Scientist: What is the target?

Colleague: A DsrH/TusB family sulfur metabolism protein from Psychrosphaera. The site comprises a strand near its C-terminus and the neighbouring helices and loops.

Scientist: The target sequence is MNQTTLHLIFSPDAWTKAKPLVDVNDQVLLLQDAVYLVAKNDLGHNCKQVFVRQLDMSARNIHPAADYIVIDDTKWVELTTAAHNLISW

The starting 85-residue minibinder is MSALERLADELRRRYPGKAEIRIEPADSPFIFHKRANPEYPYILVFIDLRSGVRRENFLPEEPSVEEAAEVLRSVDRLYAKLARQ

Colleague: All structures and binding effects here are model predictions, not experimental findings.

Scientist: What does L78F do, in the binder's second helix?

Colleague: It gives a predicted gain and enters the parent sequence. Leucine packs against target I87, while phenylalanine also reaches L21. The larger ring probably bridges these hydrophobic side chains better.

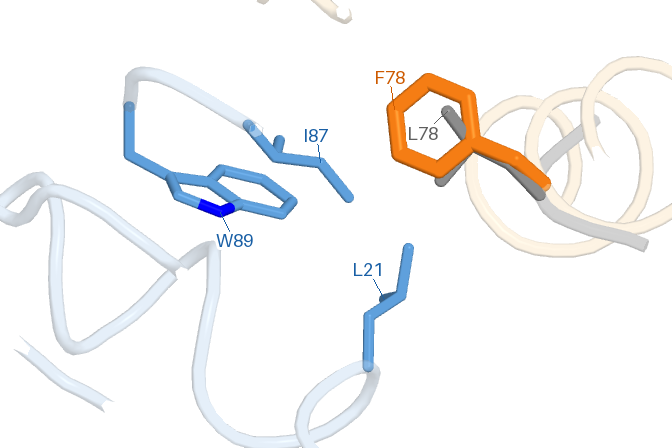
L78F near target L21, I87 and W89, with the old side chain gray, the new one orange and target residues blue. The close-ups each come from a single predicted structure, whose polar contacts are dashed; the description keeps to bonds found in a majority of the models.

Scientist: And R54A, in the binder's third strand?

Colleague: A predicted loss, so R54 stays. The backbone hydrogen bond to target S88 survives, but binder N57 loses its bond to target N85. Arginine may support the strand indirectly.

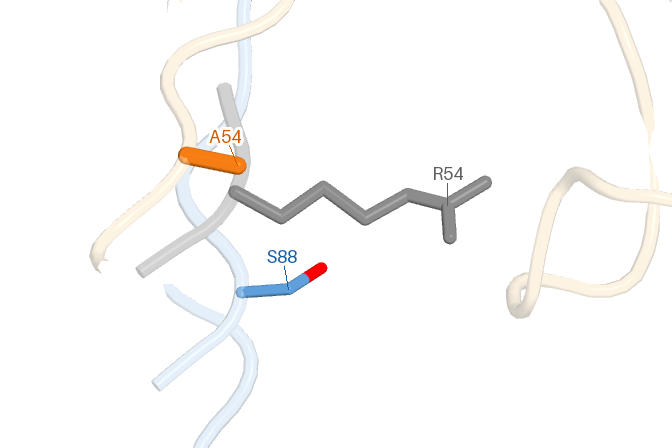
R54A beside target S88.

Scientist: Back in the helix, what about F78K?

Colleague: The predicted loss is large, and no reliable pose emerges. Lysine replaces the ring that rests on target L21 and I87, and burying a charge there is probably costly.

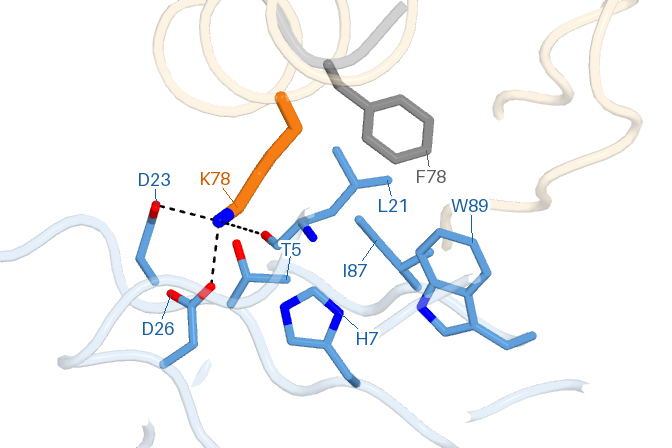
F78K with target residues including L21, D23, I87 and W89.

Scientist: How does the strand mutant V53I/R54E fare?

Colleague: It shows a predicted loss. In the parent sequence, V53 lies against target W89 and R54 pairs with the backbone of target S88. The mutant's placement is uncertain, and this comparison cannot separate added bulk from reversed charge.

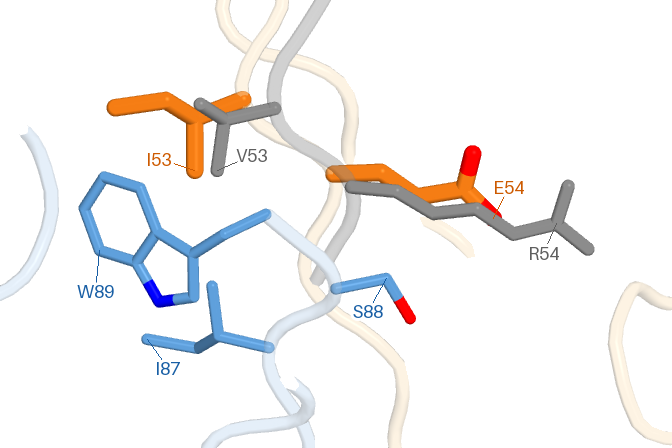
V53I/R54E near target I87, S88 and W89.

Scientist: Further along that strand, F58L?

Colleague: That brings a predicted gain and is kept. Phenylalanine only grazes target T80, A83 and H84, whereas leucine packs against H84 and forms a backbone hydrogen bond with it. The smaller side chain may let the strand settle closer. Binder Q85 also picks up target K17, although binder N37 and R55 lose contacts with target T81 and N85, respectively.

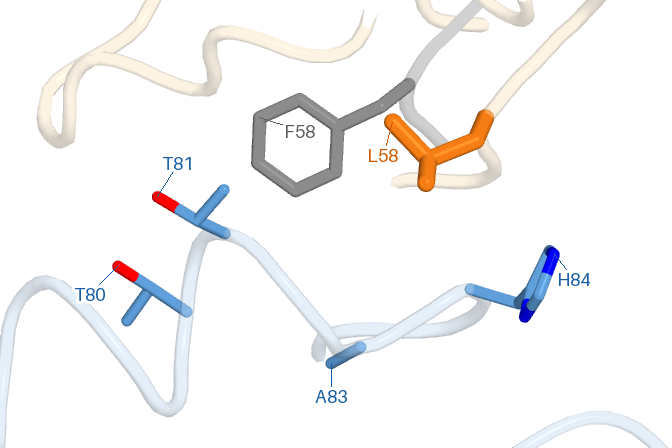
F58L beside target T80, T81, A83 and H84.

Scientist: What happens with K34P/R54E, in a binder loop and the strand?

Colleague: The result is a predicted loss. The backbone bond from binder position 34 to target T81 disappears, while E54 still pairs with target S88. Binder F32 and R35 gain packing on target F10 and T80. Proline restricts the backbone and lacks an amide hydrogen, but either mutation could be responsible.

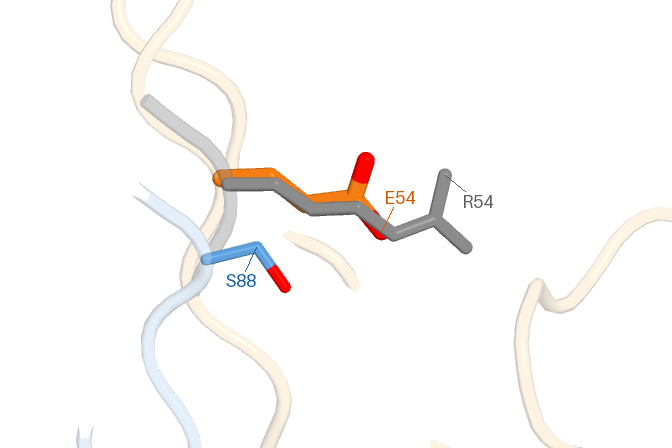
The R54E mutation of this mutant beside target S88.

Scientist: And A36G/Q85E, in that loop and at the binder's C-terminus?

Colleague: Together they produce a predicted loss. Binder position 36 just brushes target T81 either way. Binder Q85 packs on target K17 and bonds to its backbone, while glutamate only skims K17 and P20. Losing the amide donor could matter, as could glycine's flexibility.

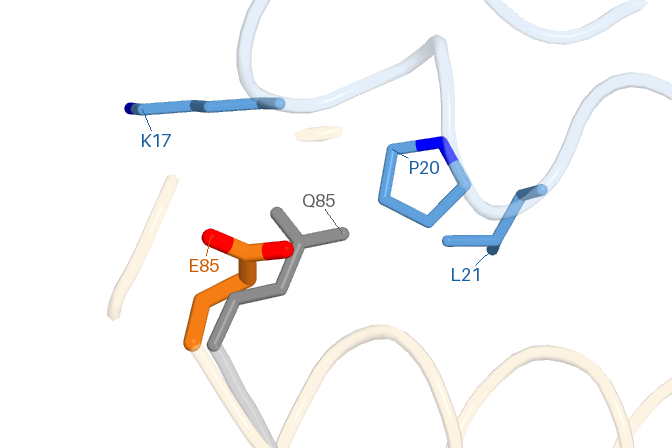
Q85E near target K17, P20 and L21.

Scientist: What about H33R, also in the loop?

Colleague: Predicted binding is essentially unchanged, so H33 remains. Histidine sits against target W76 and T80. Arginine packs on target T80 and L86 and bonds to the backbone of T80, A83 and H84. However, binder R35 loses its bonds to T80 and A83, so the arginines may simply trade roles.

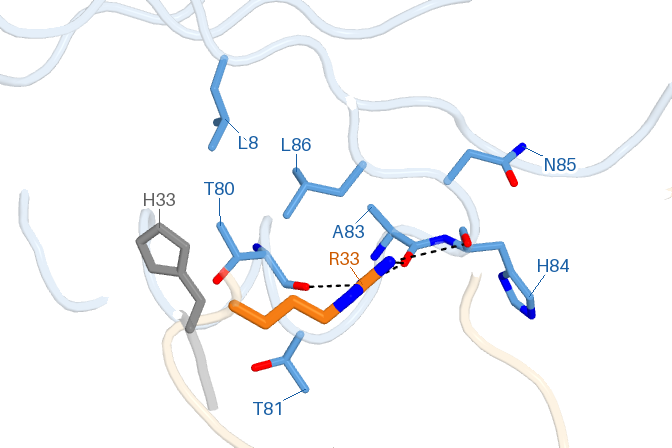
H33R near target T80, A83, H84 and L86.

Scientist: How does E70M do, in the second helix?

Colleague: It comes out as a predicted loss. Glutamate has no persistent partner, and methionine reaches target Q3, while binder R77 gains a salt bridge to target D23. But binder F78, L82 and Q85 lose packing on target I87, W89 and K17, respectively, which probably outweighs those additions.

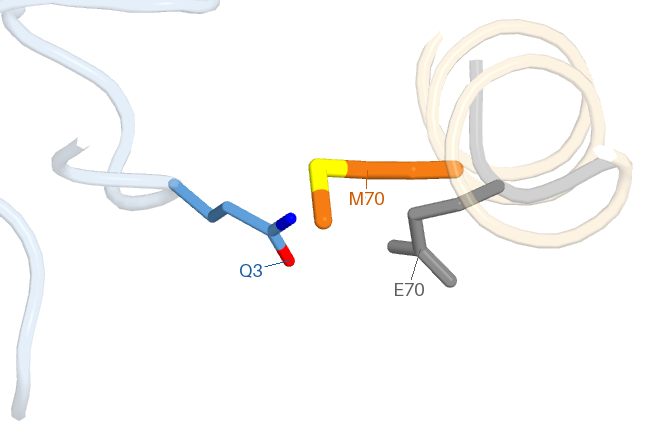
E70M near target Q3, with the old binder overlaid on the new pose.

Scientist: And R54E by itself?

Colleague: A predicted loss. The backbone bond to target S88 persists, and binder R35 adds packing on target T80, so the contacts don't explain it. Since alanine also falls short, arginine's length or positive charge may help.

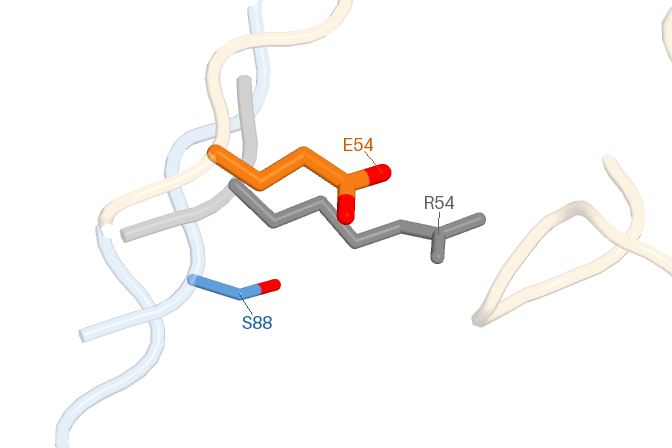
R54E alone beside target S88.

Scientist: What does L82I do, near the helix's end?

Colleague: It leads to a predicted loss, even though isoleucine keeps leucine's contact with target W89 and adds L21. The contacts offer no explanation, but branching next to the backbone generally suits helices less well.

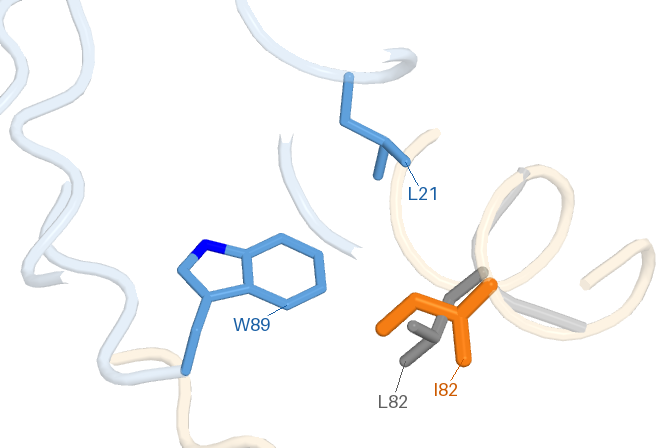
L82I beside target L21 and W89.

Scientist: One turn earlier, F78N?

Colleague: There is a large predicted loss, with no dependable binding pose. In this parent sequence, the ring touches target L21, I87 and W89. Asparagine is small and polar, and together with the lysine result this suggests that the patch needs hydrophobic bulk.

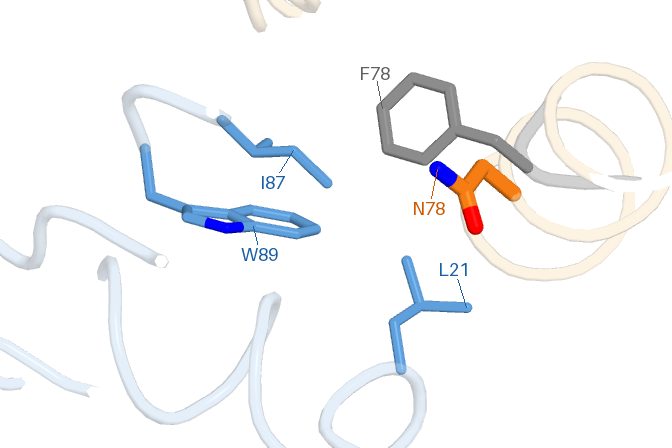
F78N near target L21, I87 and W89.

Scientist: What about reversing a strand charge with E56R?

Colleague: That carries a large predicted loss. Arginine retains the backbone bond and packing with target L86 and adds a hydrogen bond to S88. Yet the pose shifts: binder H33 leaves target W76 and T80 for V77, and binder R35 loses its bond to target T80. The extra bond may come at the expense of overall fit.

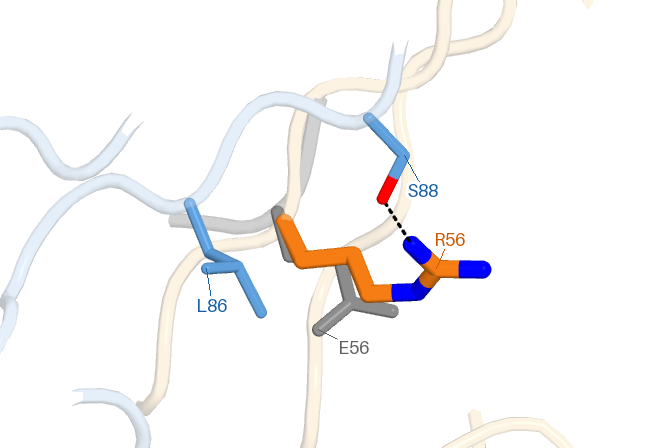
E56R beside target L86 and S88.

Scientist: And the double mutant E56R/N57M?

Colleague: It yields a predicted gain and becomes the parent sequence. R56 makes the same contacts as in the single mutant. Methionine gives up asparagine's hydrogen bond to target N85 and lightly touches H84 and N85, while binder R55 now bonds to N85. Comparison with E56R alone credits N57M, perhaps because it frees N85 for R55. The loop's earlier contacts with target W76 and T80 are lost here too.

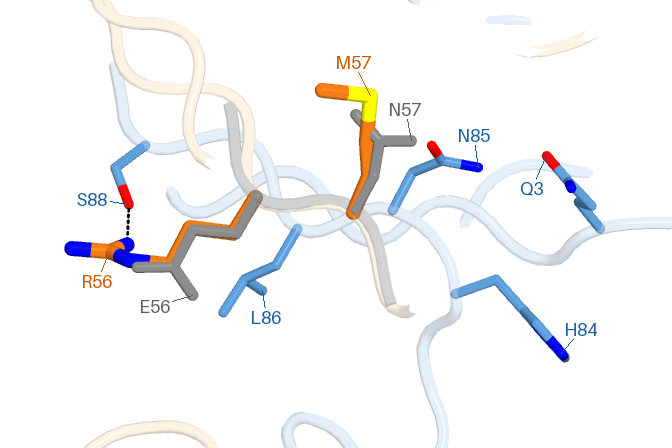
E56R/N57M near target H84, N85, L86 and S88.

Scientist: What does H33R do in this background?

Colleague: It makes no appreciable predicted difference and is not kept. Neither histidine nor arginine holds a lasting target contact here.

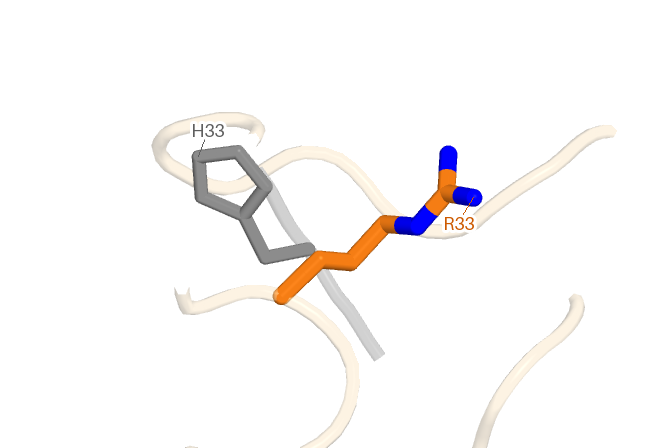
H33R, with no target residue close enough to be drawn.

Scientist: And R56E, restoring the starting residue?

Colleague: A predicted gain, which is carried forward. Glutamate keeps the backbone bond to target L86, but drops the packing there and the bond to S88. Binder H33 now rests on target L8 and L86, and binder M57 on target H84, though binder Q85 loses its bond to target K17. Glutamate is favored with either neighbour at 57, possibly because it lets the loop sit better.

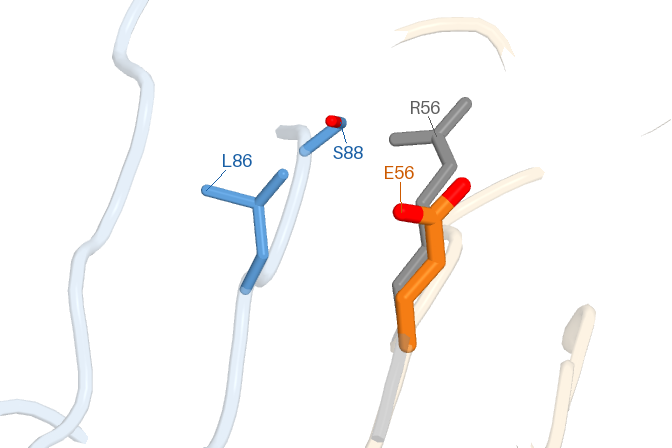
R56E beside target L86 and S88.

Scientist: Next door, R55I?

Colleague: The mutant suffers a large predicted loss. Isoleucine still packs on target I87 but cannot hydrogen-bond to N85, and binder M57 loses its packing on target H84. Regained contacts with target L86 and K17 don't compensate. Arginine probably suits this spot by offering both a nonpolar stem and a polar tip.

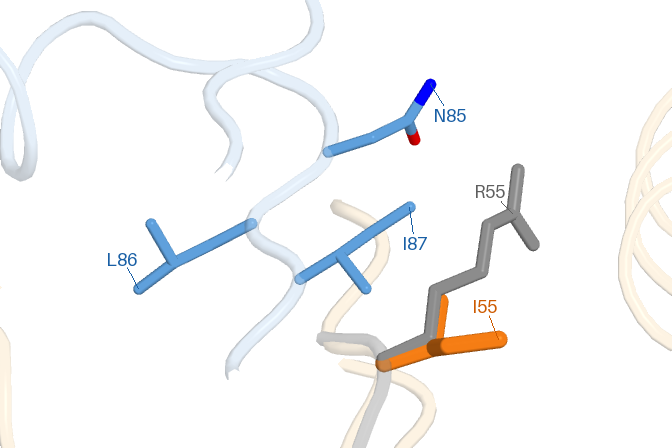
R55I near target N85, L86 and I87.

Scientist: What about K81F/L82F in the helix?

Colleague: The pair gives a large predicted loss. F81 adds target P20 to lysine's contact with L21, and F82 adds target K17 to leucine's contact with W89. Other helix contacts appear too, but binder R55 loses its bond to target N85, and binder M57 its packing on target H84. The added bulk may pull the strand out of place, though neither ring can be singled out.

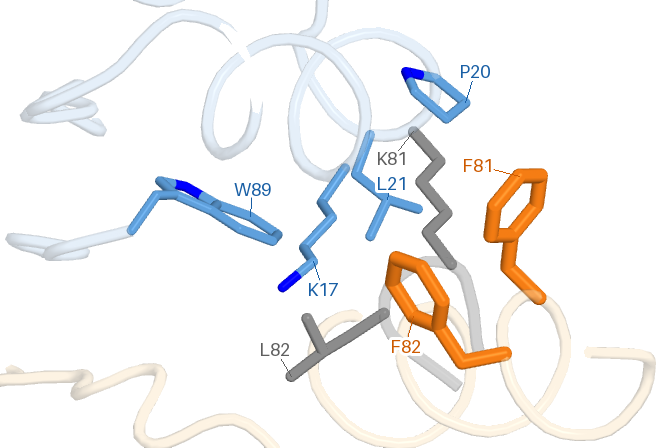
K81F/L82F near target K17, P20, L21 and W89, with the old binder overlaid on the new pose.

Scientist: And H33R on this parent sequence?

Colleague: Predicted binding stays about level, so histidine is retained. Arginine keeps target L86, gives up L8 and bonds to the backbone of T80, A83 and H84. Binder F32 gains target L8, W76 and L86. The loop seems to have comparable ways of fitting.

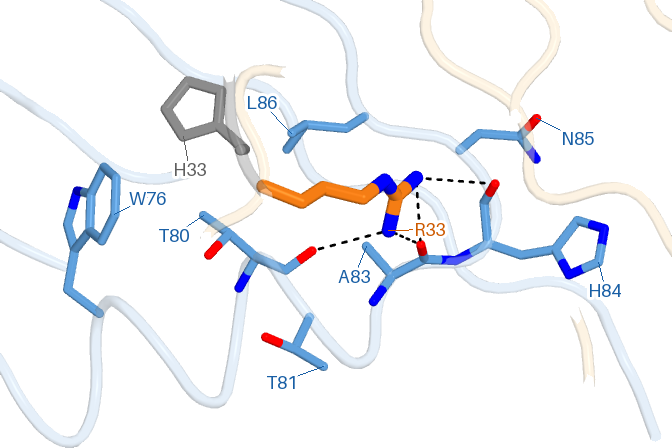
H33R near target W76, T80, A83, H84 and L86.

Scientist: Which design is best overall?

Colleague: N57M/F58L/L78F, with a large predicted gain over the start and a confidently modelled interface. Its sequence is MSALERLADELRRRYPGKAEIRIEPADSPFIFHKRANPEYPYILVFIDLRSGVRREMLLPEEPSVEEAAEVLRSVDRFYAKLARQ

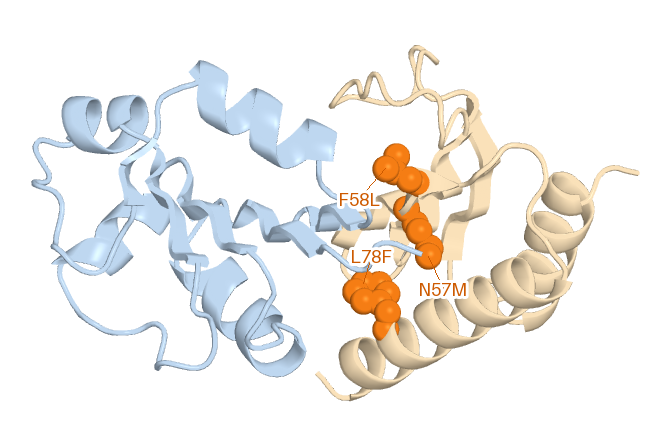
The final complex, with the target pale blue, the binder pale orange and side chains that differ from the start as orange spheres.

Scientist: So what does this target want from a binder?

Colleague: The predictions favor a strand whose backbone at binder positions 54, 56 and 58 pairs with target S88, L86 and H84. Along it, they favor arginine at 54, arginine at 55 to reach target N85 and I87, glutamate at 56, and methionine and leucine at 57 and 58 against target H84. In the helix, they favor an aromatic ring at 78 over target L21 and I87, and leucine at 82, which joins binder V53 on target W89. Binder position 33 accepts histidine or arginine.

They disfavor polar side chains at 78, removing either strand arginine, methionine at 70, isoleucine at 82, and phenylalanines at both 81 and 82. Extra local contacts bring little predicted benefit when they displace those that hold the strand and helix in place.